Sequence changes in a minibinder against a transposase IS200-like domain-containing protein

Target sequence: MEKETDLRRGRHVVFNLHVHLVFVTKYRQKVFTKEILDDMQQIFESVCSDFEAQLVEFDGENDHVHLLVNYPPKVSISKLVNNLKGVSSRMIRRKNYPSIREKLWGGALWSPSYFAGSCGGAPISIIRQYIEQQNTPD

Starting binder, 65 residues: EITLAETINMPESEFTVETYRRLVDRGLQLLDEASPDEDKEVIVEMIININKRPVRVTVNDYVIR

In silico complex, binder last:
Amino acid sequence: MEKETDLRRGRHVVFNLHVHLVFVTKYRQKVFTKEILDDMQQIFESVCSDFEAQLVEFDGENDHVHLLVNYPPKVSISKLVNNLKGVSSRMIRRKNYPSIREKLWGGALWSPSYFAGSCGGAPISIIRQYIEQQNTPD
Amino acid sequence: EITLAETINMPESEFTVETYRRLVDRGLQLLDEASPDEDKEVIVEMIININKRPVRVTVNDYVIR
């Protein structure tokens, strides 16, 4: 999703926090395609919206994803992560993508572990540039 | 559940895409090393604080512009 949108500029979320999340697939299996990542981006955007948060940047490779999320102070990052992983796992598996079915038969999509980075006072543009530089699979 | 947290302070001039990449790469390597069998939840939390020069924005940005 090429959503370098200005939707966040006029909102009180300008006062909110950013977190850079990385989720890795179970066993680091290389299962994501561009189609899967595009579908997943839409799912993550919807979950973020339910938390009054915004997915600011998203990209991934074949075995992990990067999310940059702007969120209000009331949001628990652990609850957000649980929902991002849970909803995406259920919705993506329902689609029965061949690469996922082949390598993650019957198992969880995501590793239970994750990375969370926050950067107080930093230009978010640097984190966005980092995420844009990921090697998106075909 | 295990949380591996690190707080990093750096000046703004050192905060570049390449510096951030190294920090994230370090965090992801820790994630892989700490949970090799995928049975435990490991959270790698990285907090970067950017040390900025004193901000004069309130005087110039609000009064003049």

The site centres on the target strand from Tyr114 to Ser118, which pairs with the binder's second strand. The binder's first helix lies across target His20, Val22 and Phe115 and meets the helix bearing Ile126, Ile127 and Tyr130. A target loop, Lys26 to Arg28, forms a polar edge.

All structures and effects of changes are inferred from computational prediction, not measured. Each variant is made from, and compared with, the best design so far, called the parent sequence.

1. Phe15Trp and Tyr20Asn come together. Binder Phe15 rests on target Cys119, Ala122, Pro123 and Ile126, while Tyr20 hydrogen-bonds to target His20 and lies against Ile127 and Tyr130. On the matter of this pair, predicted binding suffers greatly. The binder can no longer be placed reliably. A bulkier ring at 15 or the missing ring at 20 could be responsible.

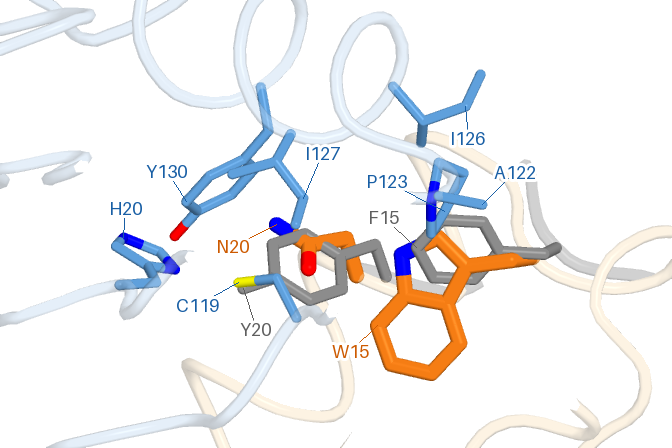
Phe15Trp and Tyr20Asn near target His20, Pro123 and Tyr130, with old side chains gray, new ones orange and target residues blue. Here and below, any dashes link polar atoms that lie close in one sampled model; only those that persist from model to model count as bonds in the text.

2. Val44Phe alters a strand residue that pairs with the backbone of target Tyr114 and Ala116 and touches Phe115. What it produces is essentially unaltered predicted binding, and the parent sequence stays. Phe44 keeps these contacts, probably because backbone pairing depends little on the side chain.

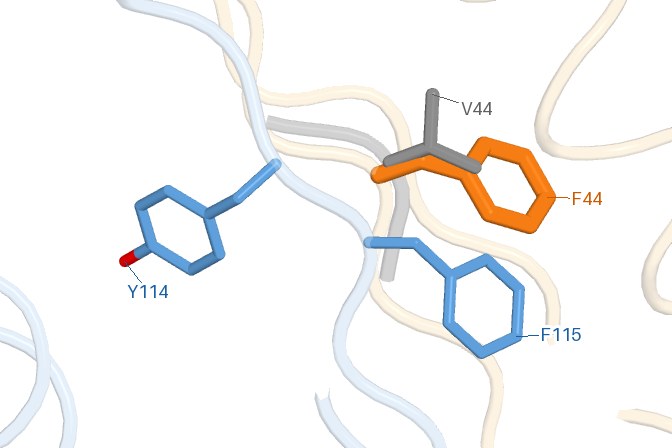
Val44Phe beside target Tyr114 and Phe115.

3. Glu38Trp is combined with Val44Phe. In a binder loop, Glu38 contacts target Lys26 and Tyr27 and hydrogen-bonds to Ser111. If both are introduced, the computed verdict for binding is impairment. Trp38 leans on Tyr27, Arg28 and Ser111 but loses the Ser111 hydrogen bond. Since Val44Phe alone is neutral, the likely cause is replacing an acid with a bulky ring beside a basic loop.

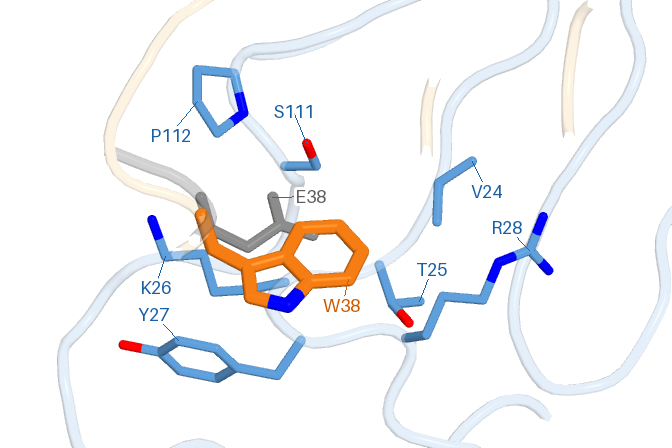
Glu38Trp among target Lys26, Tyr27, Arg28 and Ser111.

4. Ile43Met changes a strand residue lying against target Tyr114. It would seem that this leaves predicted affinity lower. Met43 still touches Tyr114, so the contacts do not explain the loss. A rigid, beta-branched side chain may suit the strand better than flexible methionine.

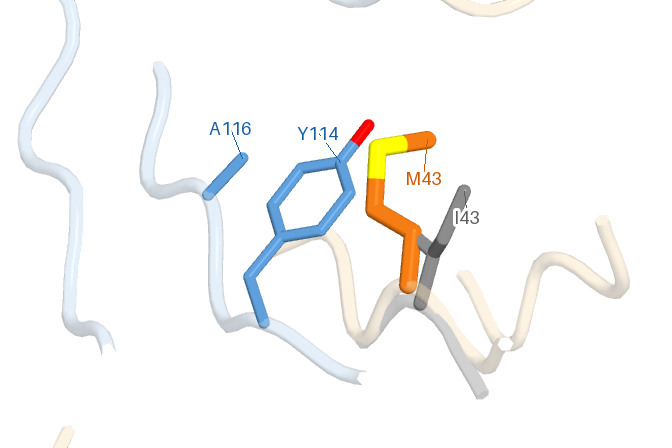
Ile43Met beside target Tyr114 and Ala116.

5. Leu31Gly changes a helix residue touching target Ser113 and Tyr114, and Arg65Val changes the binder's last residue, which has no stable contact. The resulting design is modelled as a far looser binder than the parent sequence. Gly31 loses hold of the target, Val65 reaches target Val14, and the binder shifts. Glycine plausibly costs both packing and helix stability, though its effect is not isolated.

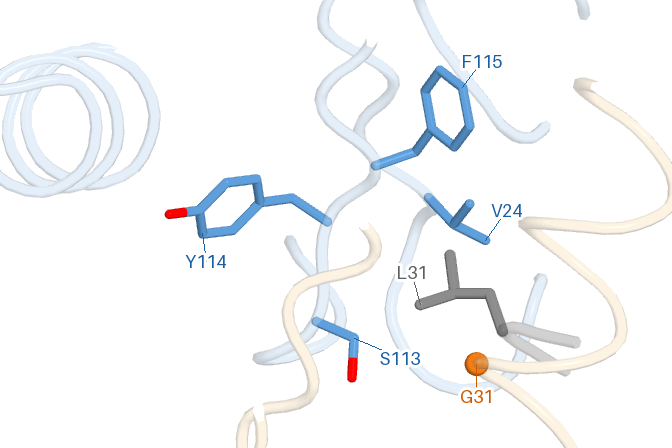
Leu31Gly near target Val24, Ser113, Tyr114 and Phe115.

6. Pro36Lys alters a binder loop residue with no lasting target contact. On the matter of this change, predicted binding improves, and the variant becomes the parent sequence. Lys36 makes no lasting contact either, but binder Leu31 now reaches target Val24, while Lys40 loses its backbone bond to target Ser113. Removing proline may let the loop settle differently.

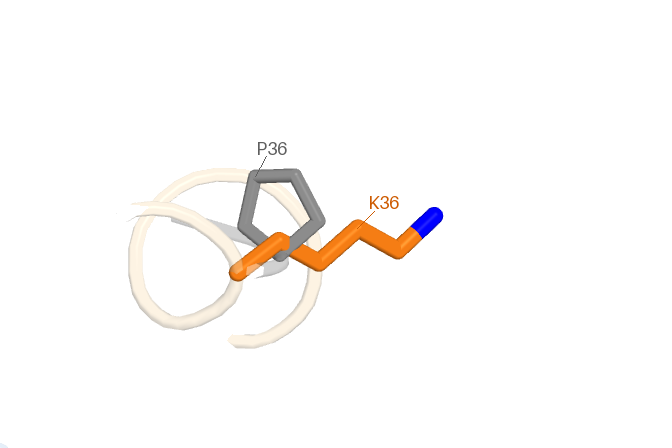
Pro36Lys, with no target residue close enough to draw.

7. Phe15His and Glu38Asp change two loop residues, one on the target's Cys119 to Ile126 patch, the other now salt-bridged to target Lys26. What they produce is much weaker predicted binding. Asp38 keeps the bridge, but His15 retains only Pro123, and binder Ile48 and Ile50 lose their pairing with target Gly120. This points to polar histidine suiting the hydrophobic patch poorly, without proving it.

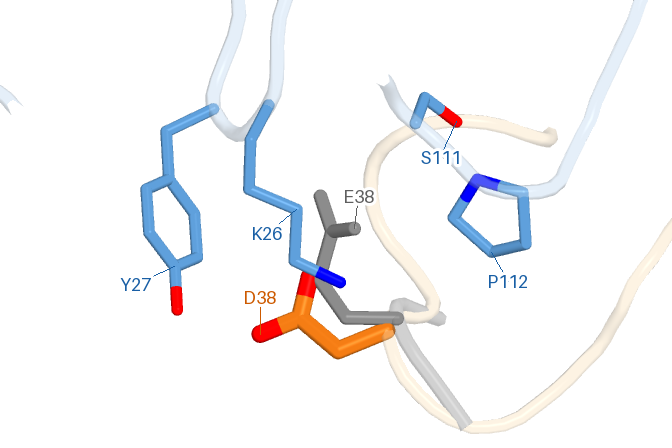
Glu38Asp beside target Lys26 and Tyr27.

8. Asp32Thr replaces the helix residue that forms a salt bridge with target Arg28. If it is introduced, the expected verdict for binding is impairment. Thr32 still touches and hydrogen-bonds to Arg28, and binder Ser35 gains bonds to that loop's backbone, while Leu28 leaves target Phe115. Neutral hydrogen bonds apparently do not make up for the charge pair.

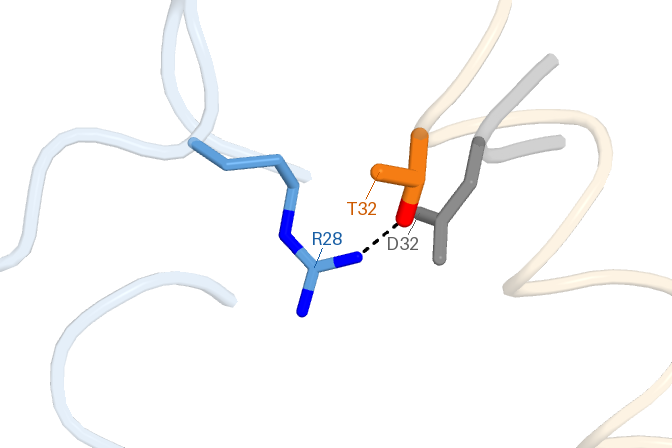
Asp32Thr beside target Arg28.

9. Tyr20Asp changes only the helix residue set against target His20, Ile127 and Tyr130. It would seem to leave predicted affinity far lower. Asp20 merely grazes the target helix, the His20 hydrogen bond is gone, and pairing with target Gly120 is lost. A short, charged side chain probably cannot fill this largely hydrophobic space.

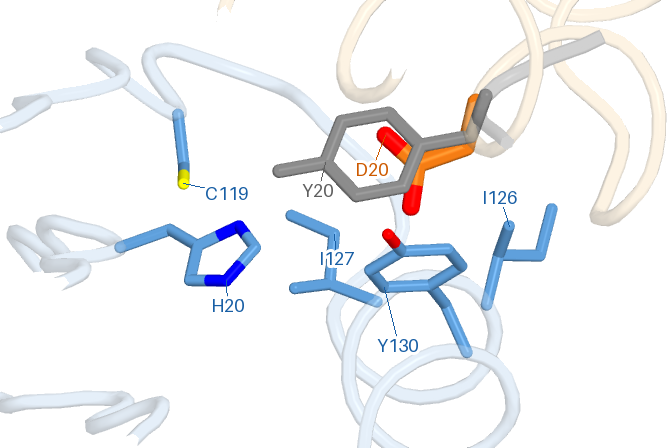
Tyr20Asp among target His20, Ile126, Ile127 and Tyr130.

10. Phe15Val and Asn60Trp are evaluated together. Binder Phe15 covers target Cys119, Ala122, Pro123 and Ile126, while Asn60, in the third strand, has no stable contact. The result is a looser predicted binder than the parent sequence. Val15 reaches only Ile126, and Trp60 finds no partner. Reduced coverage of the patch is a plausible cause, though Trp60 may contribute.

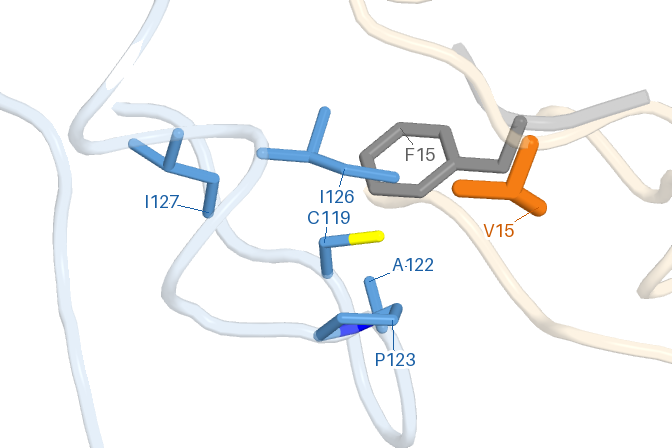
Phe15Val near target Cys119, Ala122, Pro123 and Ile126.

11. Tyr20Arg and Ile43Val alter the helix contact with target His20, Ile127 and Tyr130 and the strand contact with Tyr114. With these changes, computed binding suffers severely. No dependable complex emerges. Valine keeps isoleucine's branching, so suspicion falls mainly on exchanging the ring for a flexible, charged chain.

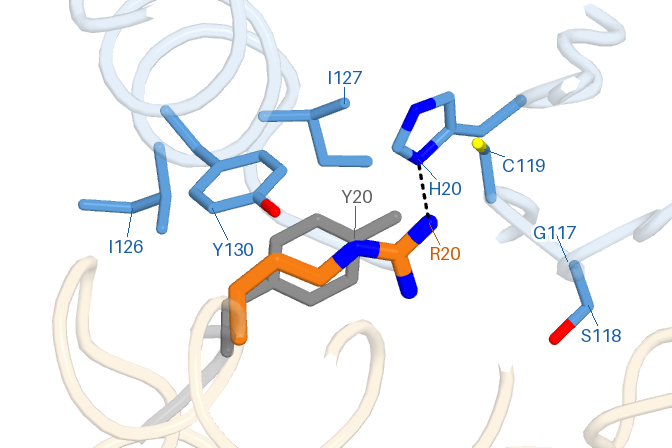
Tyr20Arg near target His20, Ile127 and Tyr130.

12. Val59Glu changes a third-strand residue without a persistent target contact. What it produces is far weaker predicted binding. The binder has no trustworthy placement, so contacts offer no explanation. Val59 may support the binder's own hydrophobic core, where a charge would be disruptive.

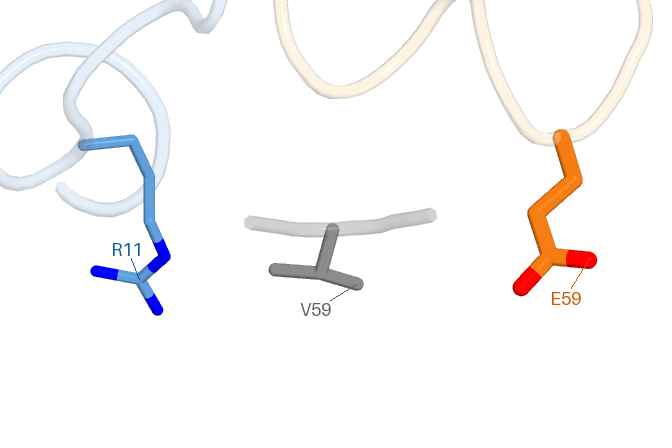
Val59Glu near target Arg11, with the variant laid onto the earlier design's pose.

13. Glu12Leu and Asn60Asp change a loop residue that grazes target Pro123 and a strand residue with no stable contact. If both are introduced, the predicted verdict for binding is improvement, and both enter the parent sequence. Leu12 settles against Pro123, Asp60 gains no partner, and binder Lys40 regains its bond to target Ser113. Leucine should suit the nonpolar proline ring, but the credit cannot be divided.

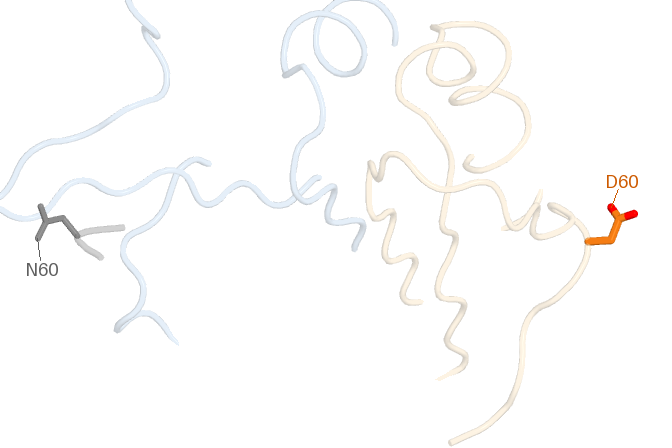
Asn60Asp, with the old binder laid onto the new pose and no target residue near enough to draw.

14. Ile48Thr comes with the reversion Asp60Asn. Binder Ile48 pairs with the backbone of target Ser118 and Gly120 and touches Cys119, while Asp60 has no regular partner. It would seem that the pair leaves modelled affinity lower. Thr48 keeps the pairing but loses Cys119. Reduced hydrophobic packing, the reversion, or both may account for this.

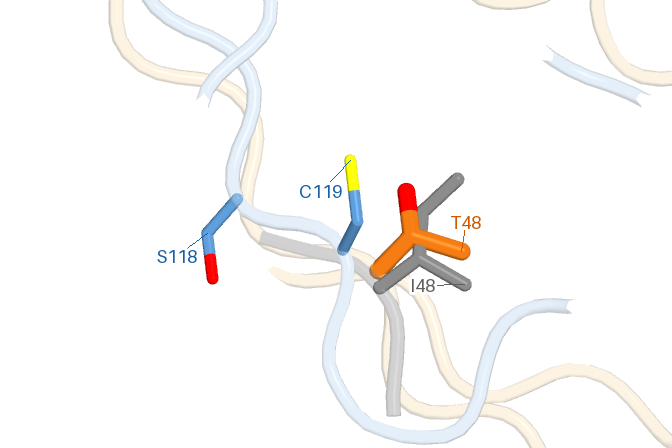
Ile48Thr beside target Ser118 and Cys119.

15. Glu38Asp and Ile43Val shorten the binder residues that meet target Lys26 and Tyr27, and Tyr114, respectively. The variant is predicted to bind about as tightly as the parent sequence, which is retained. Asp38 loses the salt bridge but touches Lys26 and hydrogen-bonds to Tyr27, and Val43 stays on Tyr114. Keeping an acid and a beta-branched residue appears sufficient.

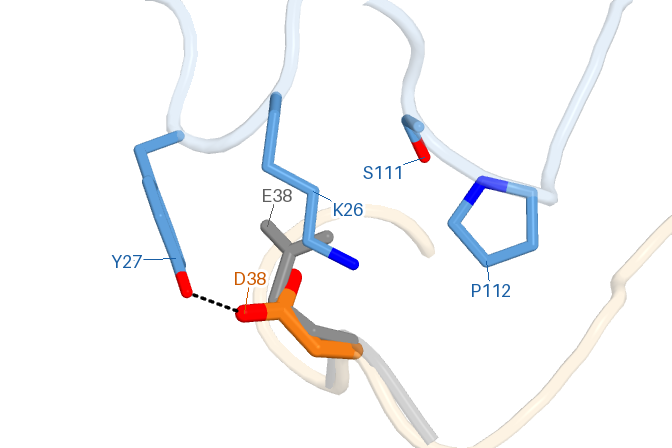
Glu38Asp near target Lys26, Tyr27 and Ser111.

16. Val17Ser and Tyr20Arg both fall in the first helix. Val17 touches target Ile126, Gln129 and Tyr130, and Tyr20 touches His20, Cys119, Ile127 and Tyr130. On the matter of this pair, predicted binding suffers heavily. No reliable arrangement is found. Both changes strip nonpolar surface from the same face, and the outcome echoes the earlier variant containing Arg20.

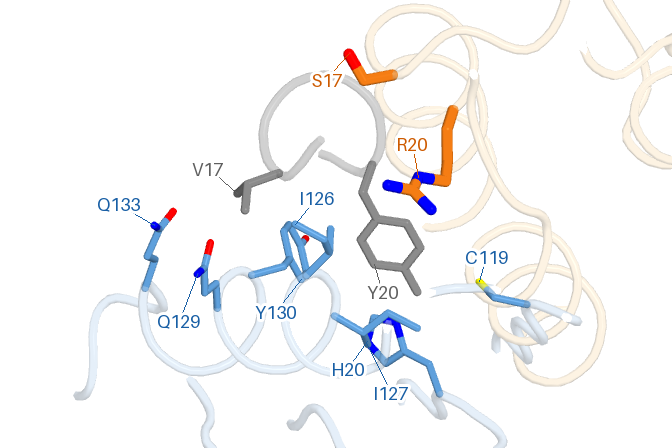
Val17Ser and Tyr20Arg near target His20, Ile126 and Tyr130, with the variant laid onto the earlier design's pose.

17. Tyr20Val is paired with Arg21Val. Both original helix residues lie against target Tyr130, with Tyr20 hydrogen-bonding to His20 and Arg21 to Gln133. What the pair produces is much weaker computed binding. The binder's position is again uncertain. Hydrophobicity alone may be too little at 20, although losing Arg21 or putting adjacent valines in a helix could also matter.

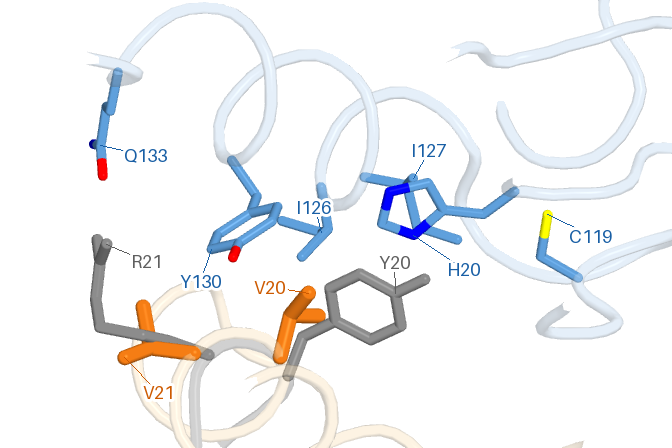
Tyr20Val and Arg21Val near target His20, Tyr130 and Gln133.

18. Ile2Thr and Asp61Phe alter the binder's first and third strands, at positions without stable target contacts. If they are introduced, the computed verdict for binding is improvement, and both are carried forward. Neither new residue engages the target. Binder Tyr20 gains target Ile126, while Leu12, Leu31 and Glu38 lose packing against target Pro123, Val24 and Lys26, respectively. These contacts do not explain the gain, which may arise within the binder's fold.

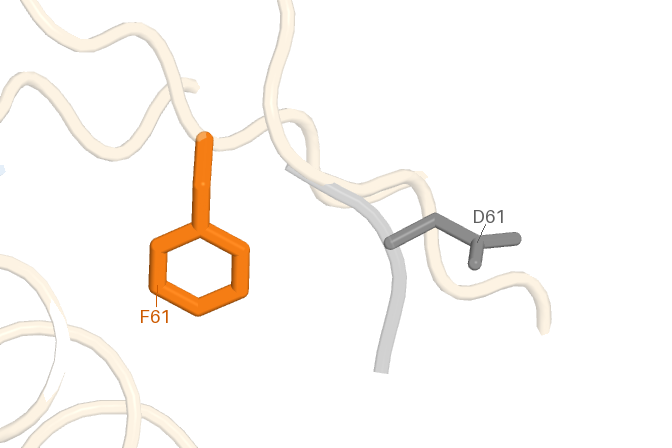
Asp61Phe, with the old binder laid onto the new pose and no target residue near enough to draw.

19. Glu38Asp is combined with Ile47Gln. Binder Glu38 now makes a backbone hydrogen bond to target Lys26 and touches Tyr27, while Ile47, in the second strand, only brushes target Ser118. It would seem that predicted affinity is left about where it was, and the parent sequence stands. The contacts are unchanged, suggesting that they need neither the longer acid nor the isoleucine.

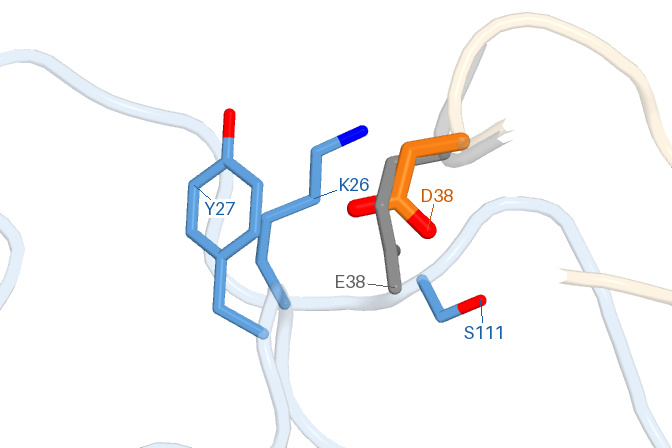
Glu38Asp beside target Lys26, Tyr27 and Ser111.

The best design overall is variant 18, which carries Ile2Thr, Glu12Leu, Pro36Lys, Asn60Asp and Asp61Phe. Its interface is modelled with confidence, and it is predicted to bind far better than the starting design.

Final sequence: ETTLAETINMPLSEFTVETYRRLVDRGLQLLDEASKDEDKEVIVEMIININKRPVRVTVDFYVIR

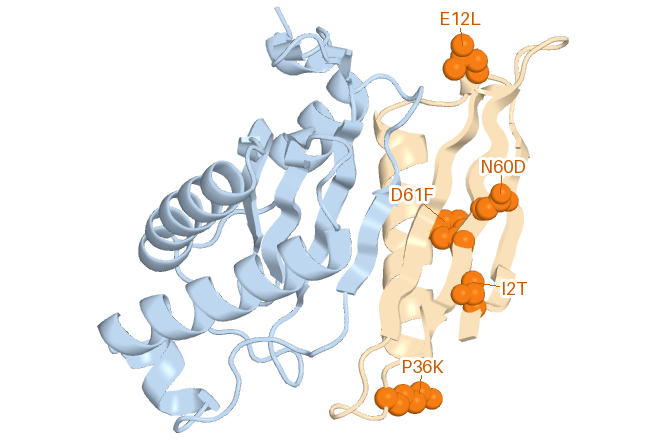
The whole final complex, with the target pale blue, the binder pale orange and side chains that differ from the start as orange spheres.

The predictions favor a binder that pairs a strand with target Tyr114 to Ser118, here through the backbones of Val42, Val44 and Met46. Position 44 accepts valine or phenylalanine, while 43 does better with isoleucine or valine than with methionine. Isoleucine is the safer choice at 48, where it ends up against target Ala122.

They also favor aromatic side chains against the target helix. The clearest case is binder Tyr20, which hydrogen-bonds to target His20 and meets Ile126, Ile127 and Tyr130; every variant lacking it fares far worse. Phe15 appears preferred over the patch around target Pro123, although it is never changed alone. Binder Val17, Val24, Leu28 and Leu31 complete the nonpolar face. At the target's basic loop, the preference is for Asp32 opposite Arg28 and either acid at 38, and the final design also bridges Asp39 to target Lys26.

The predictions argue against shrinking the nonpolar face or making it polar, placing a bulky ring at 38, or putting an acid at 59. The gains come from changes at the rim or away from the target, so the favored course is to preserve the central contacts and vary the loops and strands around them.